# Shaping a nanobody against ribosomal protein bS6

The target is small ribosomal subunit protein bS6, from Bacillota: MAKITGKYEVLYIVNPTLGEESIAALVEKFKAMVEAEGTLLSIDEWGKRRLAYEINDLNEGYYVLMDMECKPEFPAELERVMKITEGVMRCLTTAVEA

The starting nanobody, numbered sequentially along its chain, is: EVQLVESGGGLVQPGGSLRLSCAASGFTGPVAHDSWVRQAPGKGLEWIGRISLGGTLQYNPSLKSLVTISRDNSKNTLYLQMNSLRAEDTATYYCAKTVPVISPSGELSLEYYWGQGTTVTVSS

This is the structural model for those sequences.
């Protein structure tokens, strides 16, 4: 069976008021999901950044960027999980052309 | 006002080397990636590679042996080093920045900022 993979990028923003341990746990959760379903190419934790517009009365967010290689079906599943995970404010997946 | 200005293009002989620069100004928020893209005459856009905020490099596999991307944060300048140039590398080379934005409705998206490009011609 032929295996088709692509490169994807996921940017997500975590509620910065959760505290460092809770934020780290979320980061590790999603990192583990990527490693289980594909290859984590890089992870950049940008940390707390001001938001141009408030989200849920918050003017900061904790930004994380992951680059990954996986099957095309996985990014949608990761985003689905992120959207239902308490503490994740926003997420966005982009395909990376190679 | 945000600006990206490429420079360093010109005529170069086959087998030659060239370093392109991209000077950035006016960016006040986080930038996810700095990228290089090229477009040969009559062709579509071809992604060359990018460098993340944290310094992680990714390259188009077909170009990886020919190019090196670097960044000088003190000068707010992105570089593309090209070696062993061939006629097929003739193109307009663009730098781009990918910027995460939150809309007034709270929606997360990416905005892309592009320079005007610098033309590289590889010819005898």
């Amino acid at each position: 069976m032929a295996k088709i993979t692509g490169k994807y990028e996921v940017l997500y923003i975590v509620n910065p008021t959760l505290g460092e341990e809770s934020i780290a746990a979320l980061v590790e959760k999603f990192k583990a999901m990527v490693e289980a379903e594909g290859t984590l190419l890089s992870i950049d934790e940008w940390g707390k950044r001001r938001l141009a517009y408030e989200i849920n009365d918050l003017n900061e967010g904790y930004y994380v960027l992951m680059d990954m290689e996986c099957k095309p079906e996985f990014p949608a599943e990761l985003e689905r999980v992120m959207k239902i995970t308490e503490g994740v404010m926003r997420c966005l997946t982009t395909a990376v052309e190679a | 006002e945000v600006q990206l200005v490429e420079s360093g293009g010109g005529l170069v002989q086959p087998g030659g080397s060239l370093r392109l620069s991209c000077a950035a100004s006016g960016f006040t928020g986080p930038v996810a990636h700095d990228s290089w893209v090229r477009q040969a005459p009559g062709k579509g856009l071809e992604w060359i590679g990018r460098i993340s905020l944290g310094g992680t490099l990714q390259y188009n596999p077909s170009l990886k042996s020919l190019v090196t991307i670097s960044r000088d944060n003190s000068k707010n300048t992105l570089y593309l080093q090209m070696n062993s140039l061939r006629a097929e590398d003739t193109a307009t080379y663009y730098c781009a920045k990918t910027v995460p934005v939150i809309s007034p409705s709270g929606e997360l998206s990416l905005e892309y900022y592009w320079g005007q490009g610098t033309t590289v011609t590889v010819s005898s």

All structures and outcomes here are computed predictions, and none has been measured in an experiment.

## CDR1, CDR2 and the target's strands

Trial 1 makes A32P/G54R in the nanobody, and the pair is predicted to be harmful. In the starting design, A32 in CDR1 rests against target W46, while G54 in CDR2 just grazes target D44. The variant cannot be placed reliably on the target. Proline may strain its loop, or arginine may need more room than glycine leaves, but their effects cannot be separated.

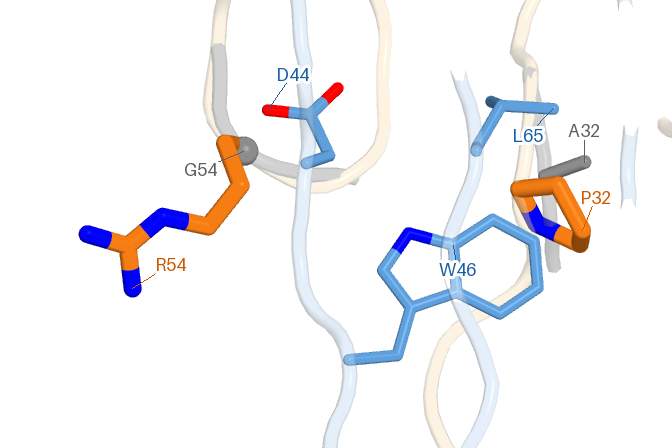
A32P/G54R laid onto the earlier design's pose, with old side chains gray, new ones orange, and target D44, W46 and L65 blue. Only one of the repeated predictions is pictured each time, with dashes for its possible hydrogen bonds; the text counts only contacts that most of the models share.

Trial 2, L53N/G54E, is disfavored by the calculation, again relative to the starting design. Binder L53 originally lies against target W46, and the variant has no dependable pose. Asparagine is probably a poorer partner for that aromatic ring, and glutamate brings both bulk and negative charge near target D44. Either could be responsible.

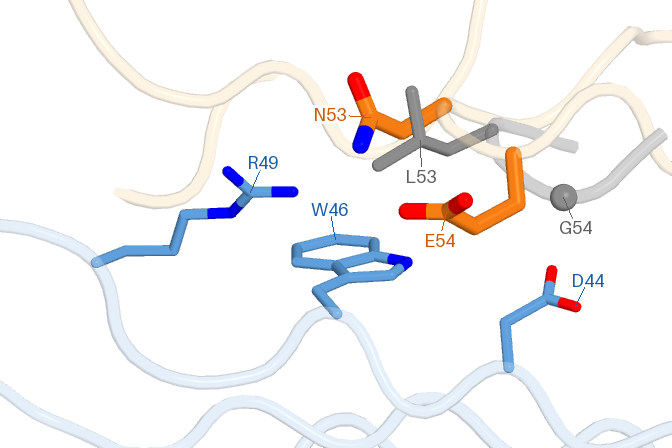
L53N/G54E with target D44, W46 and R49.

Trial 3 introduces A32G/R50T, which leaves the nanobody less likely to bind, by the model. Binder R50 starts out forming salt bridges with target E9 and D67 and leaning on target V96. Threonine cannot replace that charge, and glycine removes the methyl group that meets target W46. Both losses are plausible causes, though the new pose is too uncertain to interpret. The starting design stays.

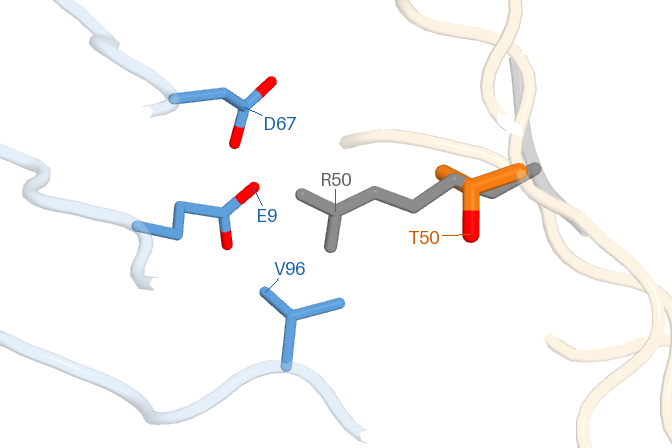
R50T laid onto the earlier design's pose, with target E9, D67 and V96.

Trial 4 is Q58F, a CDR2 substitution that is predicted to be helpful. Glutamine touches target D67, whereas phenylalanine spreads across target K7, L41, D67 and V96. The ring probably suits this patch because it covers nonpolar surface that glutamine misses. Elsewhere, binder T56 trades packing for a hydrogen bond with target S42, binder I102 reaches target Y53, and binder H33 loses its packing against target E9 and L65. Q58F is carried forward.

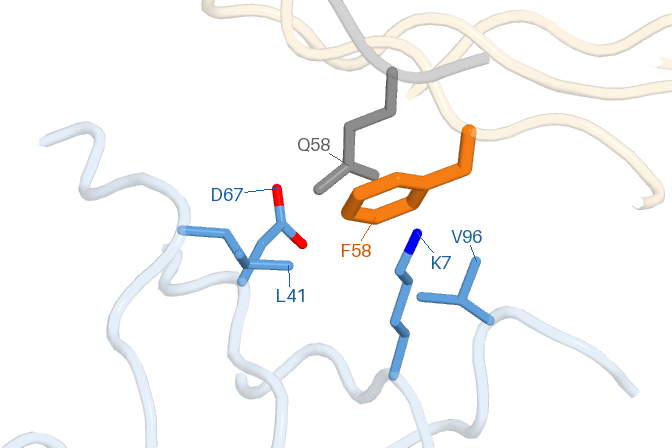
Q58F with target K7, L41, D67 and V96.

## CDR2 beside target D44

Trial 5 tries G54R alone, and the calculation strongly disfavors it. In the best design so far, the backbone of binder G54 makes a hydrogen bond to target D44. With arginine there, no convincing complex emerges. A positive charge beside an aspartate might look attractive, but this close backbone approach may depend on glycine's small size or flexibility.

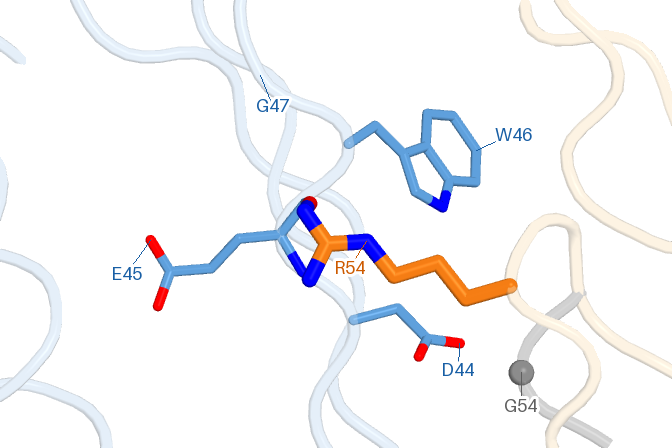
G54R with target D44, E45, W46 and G47.

In trial 6, S52T is favored by the calculation. Serine only brushes target D67 in the best design so far, while threonine forms a hydrogen bond with target D44. Its extra methyl group may help hold the hydroxyl in a useful direction. Binder T56 returns from hydrogen bonding to packing against target S42, and binder L110 reaches target T94. Binder W47 and F58 lose touch with target V96 and K7, respectively. S52T is kept alongside Q58F.

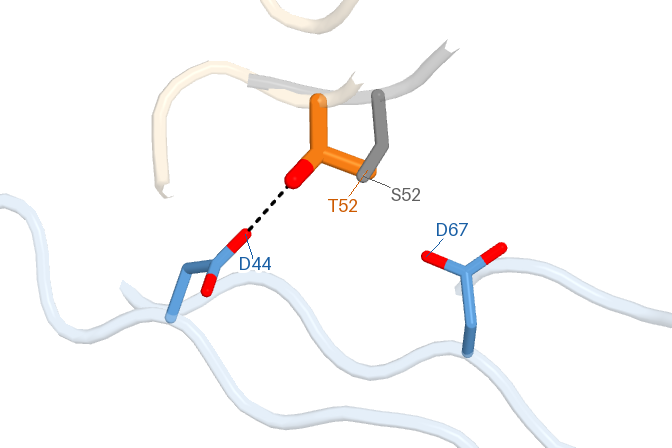
S52T with target D44 and D67.

Trial 7, G54D, is predicted to be very harmful. It alters the residue whose backbone bonds to target D44, and the model no longer settles on a pose. Repulsion between the aspartates could contribute, but arginine also fares badly here. The simpler inference is that this position has little tolerance for a side chain of either charge.

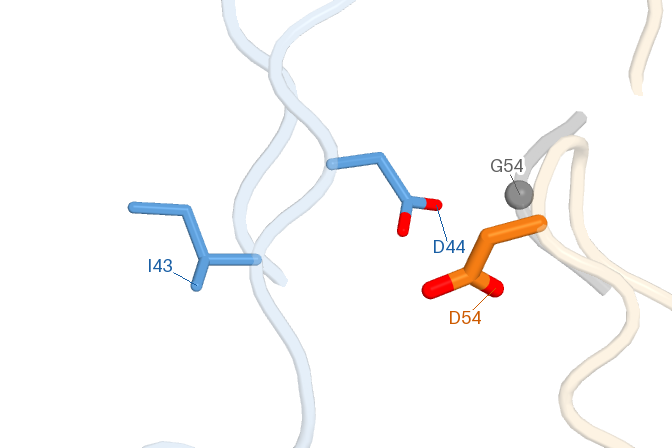
G54D laid onto the earlier design's pose, with target I43 and D44.

## The CDR3 loop

With L108Y, trial 8 makes the nanobody much less likely to bind, by the model. Binder L108 nestles among target L11, I13, R90, C91 and L92, a largely hydrophobic patch on the strands. The tyrosine variant has no trustworthy placement. Its long, rigid ring and polar hydroxyl may fit poorly where leucine sits comfortably.

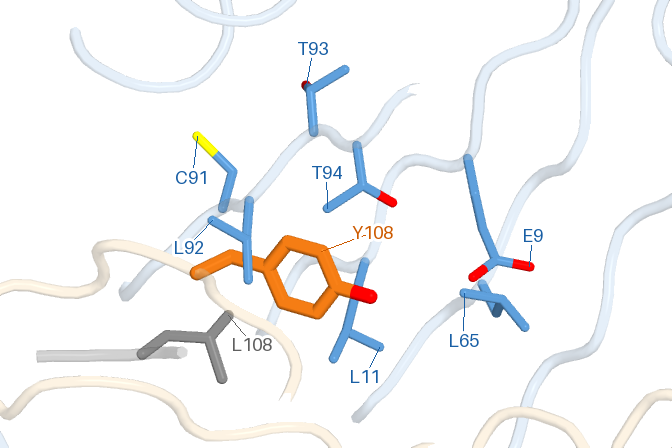
L108Y laid onto the earlier design's pose, with target residues including L11, C91 and L92.

Trial 9 combines L108D/L110T and is heavily disfavored by the calculation. Binder L110 normally extends the contact made by L108, covering target L92 and T94. The variant's pose is unresolved. Burying an aspartate in a greasy patch should be costly, and threonine offers less nonpolar surface than leucine, but the share due to each is unknown.

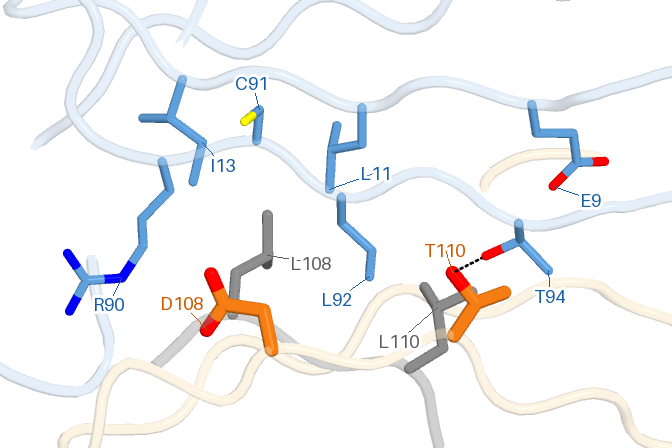
L108D/L110T with target residues including L11, I13, R90, L92 and T94.

S103I, in trial 10, is predicted to be harmful. Serine and isoleucine both merely skim target Y53, and binder P30 gains a contact with target R49. These contacts do not explain the result. The best design so far still carries only Q58F and S52T.

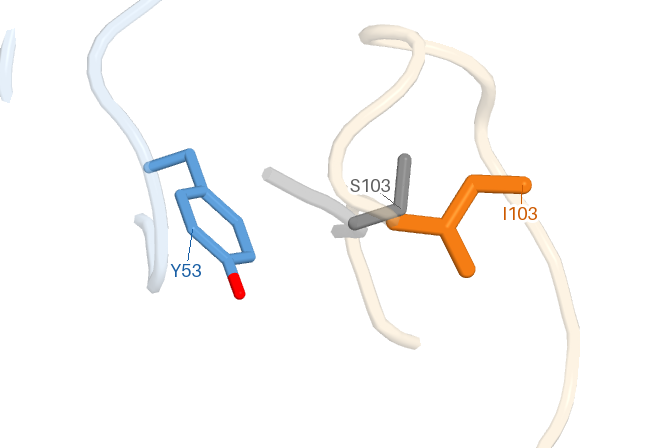
S103I with target Y53.

## Around target D44, W46 and R49

Trial 11 makes L53Y/Y112Q, and the calculation strongly favors it. Where leucine meets only target W46, binder Y53 lies against target D44 and W46 and forms a hydrogen bond with target R49. Binder P30 also gains contact with target R49 and binder P100 with target Y63, while binder L110 leaves target T94.

Binder position 112 has no consistent target contact before or after. The new tyrosine, offering both an aromatic face and a polar tip, is therefore the likelier cause, although this trial does not isolate it. Both substitutions are carried forward.

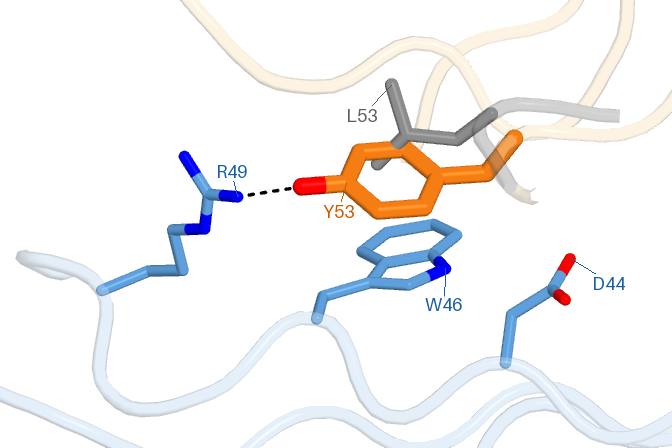
L53Y with target D44, W46 and R49.

Trial 12 applies Y53N to the nanobody and is predicted to be very harmful. Asparagine still touches target W46, but loses the packing against target D44 and the hydrogen bond to target R49. A regained salt bridge between binder R50 and target E9 does not compensate. This lone substitution shows that the tyrosine matters to the prediction, probably through its reach and broad ring.

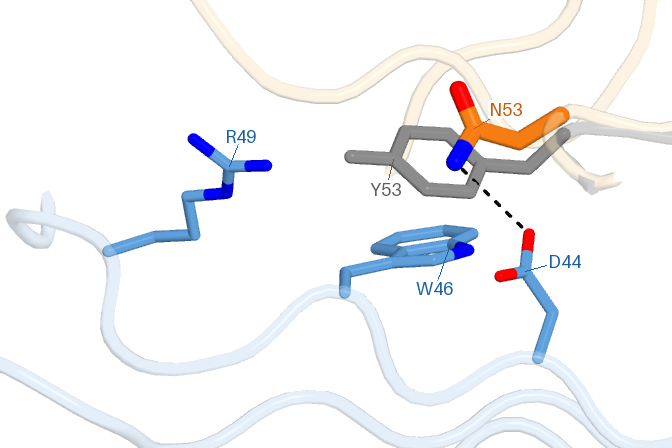
Binder Y53N with target D44, W46 and R49.

After P30I/Y53L in trial 13, the model rates binding as far less likely. Isoleucine in CDR1 keeps proline's contacts with target W46 and R49. Leucine at binder position 53 retains only target W46, while binder R50 again bridges to target E9. Losing the tyrosine is a reasonable explanation given the previous trial, though P30I may add its own cost.

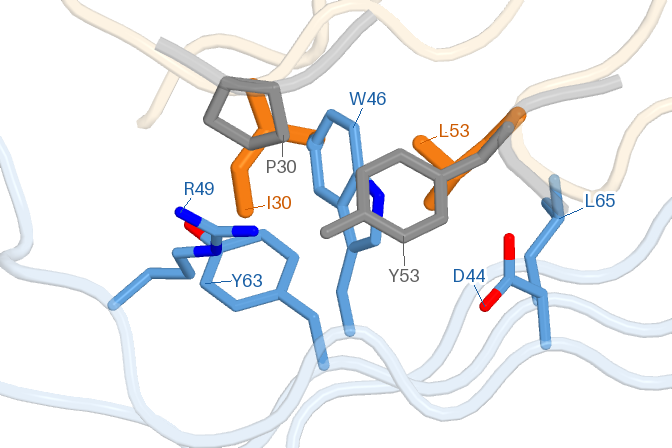
P30I/Y53L with target residues including D44, W46 and R49.

Trial 14, the reversal T52S, is disfavored by the calculation. Threonine's hydrogen bond to target D44 gives way to glancing contact with target D44 and D67. Binder R50, T56 and F58 pick up interactions with target E9, S42 and K7, respectively, but these do not offset the change. As in trial 6, a well-placed hydroxyl seems to matter more, and binder T52 stays.

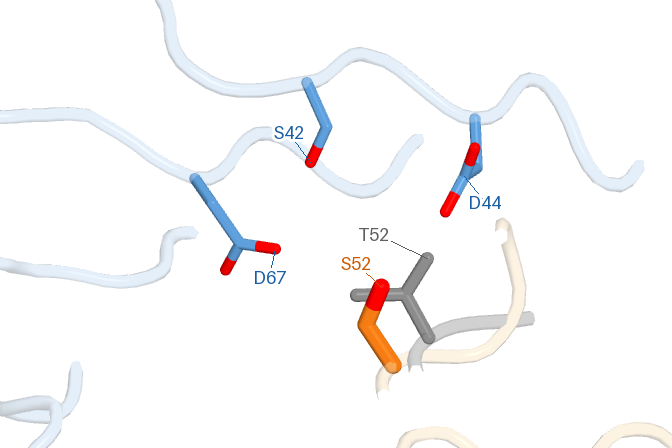
T52S with target S42, D44 and D67.

## Across the target's sheet and neighboring loop

Trial 15 tests L108F, which is predicted to be harmful. Phenylalanine keeps all of leucine's partners and adds target Y63, while binder I102 and L110 gain target L51 and T94. However, packing is lost between binder Y53 and target D44, binder P100 and target Y63, and binder I102 and target Y53. Together with L108Y, this suggests that a ring here disturbs the fit of the wider interface.

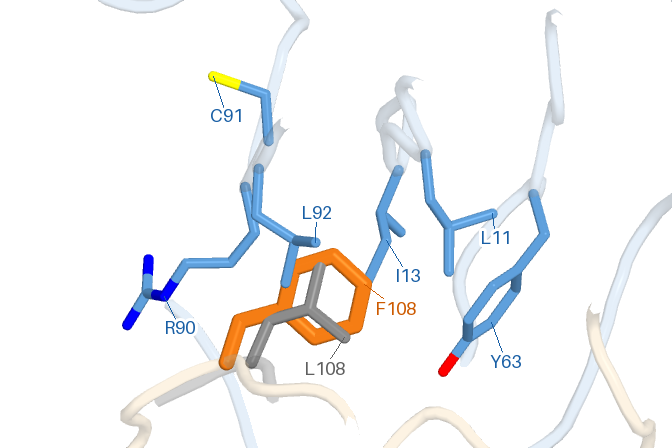
L108F with target L11, I13, Y63, R90, C91 and L92.

Trial 16 pairs R50I/P104D, a combination the calculation strongly disfavors. Isoleucine stays against target V96 but cannot form arginine's salt bridge with target D67. Aspartate in CDR3 still touches target Y53, as proline does. Binder F58 gains target K7, while binder P30 and Y53 lose packing against target R49 and D44. The missing salt bridge is a plausible cause, but replacing a rigid proline with a charged residue could also matter.

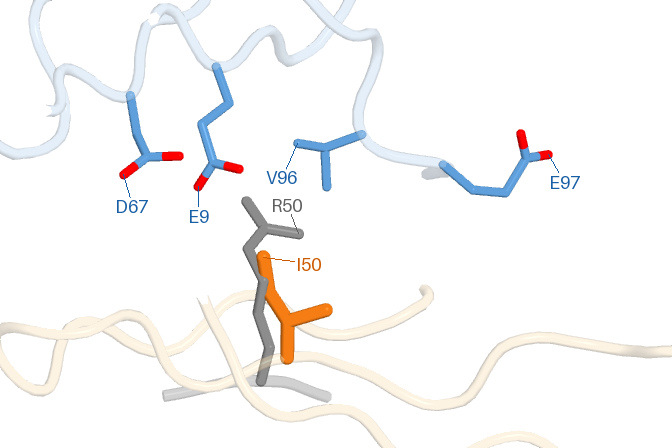
R50I with target E9, D67, V96 and E97.

In trial 17, P30F makes the nanobody less likely to bind, by the model. Phenylalanine contacts target W46 and R49, just as proline does. Yet binder Y53 loses its packing against target D44 and its hydrogen bond to target R49, and binder P100 parts from target Y63. The larger ring may unsettle its neighbors, and the substitution is not kept.

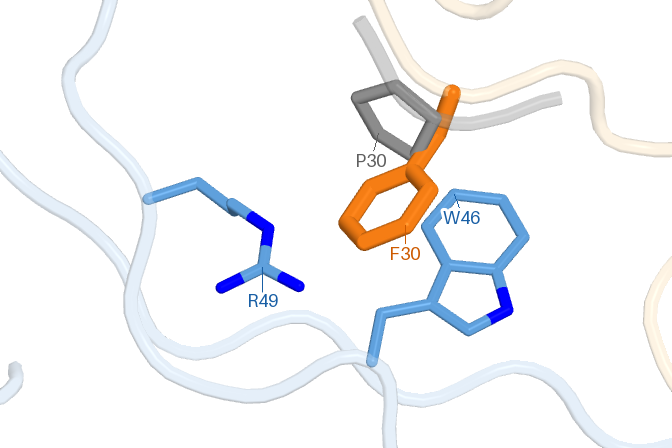
P30F with target W46 and R49.

## The whole interface

The best design overall carries S52T/L53Y/Q58F/Y112Q. It is strongly favored over the start, and its interface is predicted with confidence.

Its sequence is: EVQLVESGGGLVQPGGSLRLSCAASGFTGPVAHDSWVRQAPGKGLEWIGRITYGGTLFYNPSLKSLVTISRDNSKNTLYLQMNSLRAEDTATYYCAKTVPVISPSGELSLEQYWGQGTTVTVSS

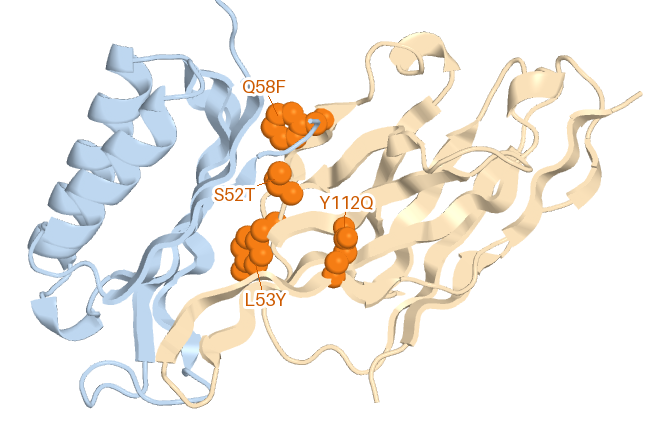
The final complex, with the target pale blue, the binder pale orange and side chains that differ from the start as orange spheres.

Against bS6, the predictions favor a CDR2 that combines aromatic packing with well-placed polar groups. Binder Y53 covers target D44 and W46 and reaches target R49, while binder F58 lies over target L41 and D67. The hydroxyl of binder T52 and the backbone of G54 both bond to target D44. Arginine at binder position 50 appears worth keeping opposite target D67, although it is only ever replaced alongside another substitution.

In CDR3, the predictions favor leucine at position 108 for the hydrophobic patch around target L11, I13 and L92, with binder L110 beside it. They disfavor aromatic rings at binder position 108, a polar replacement of both leucines, charged side chains at 54, isoleucine at 103 and phenylalanine at 30. Extra bulk seems to pay when it reaches new target surface while leaving the important neighboring contacts in place.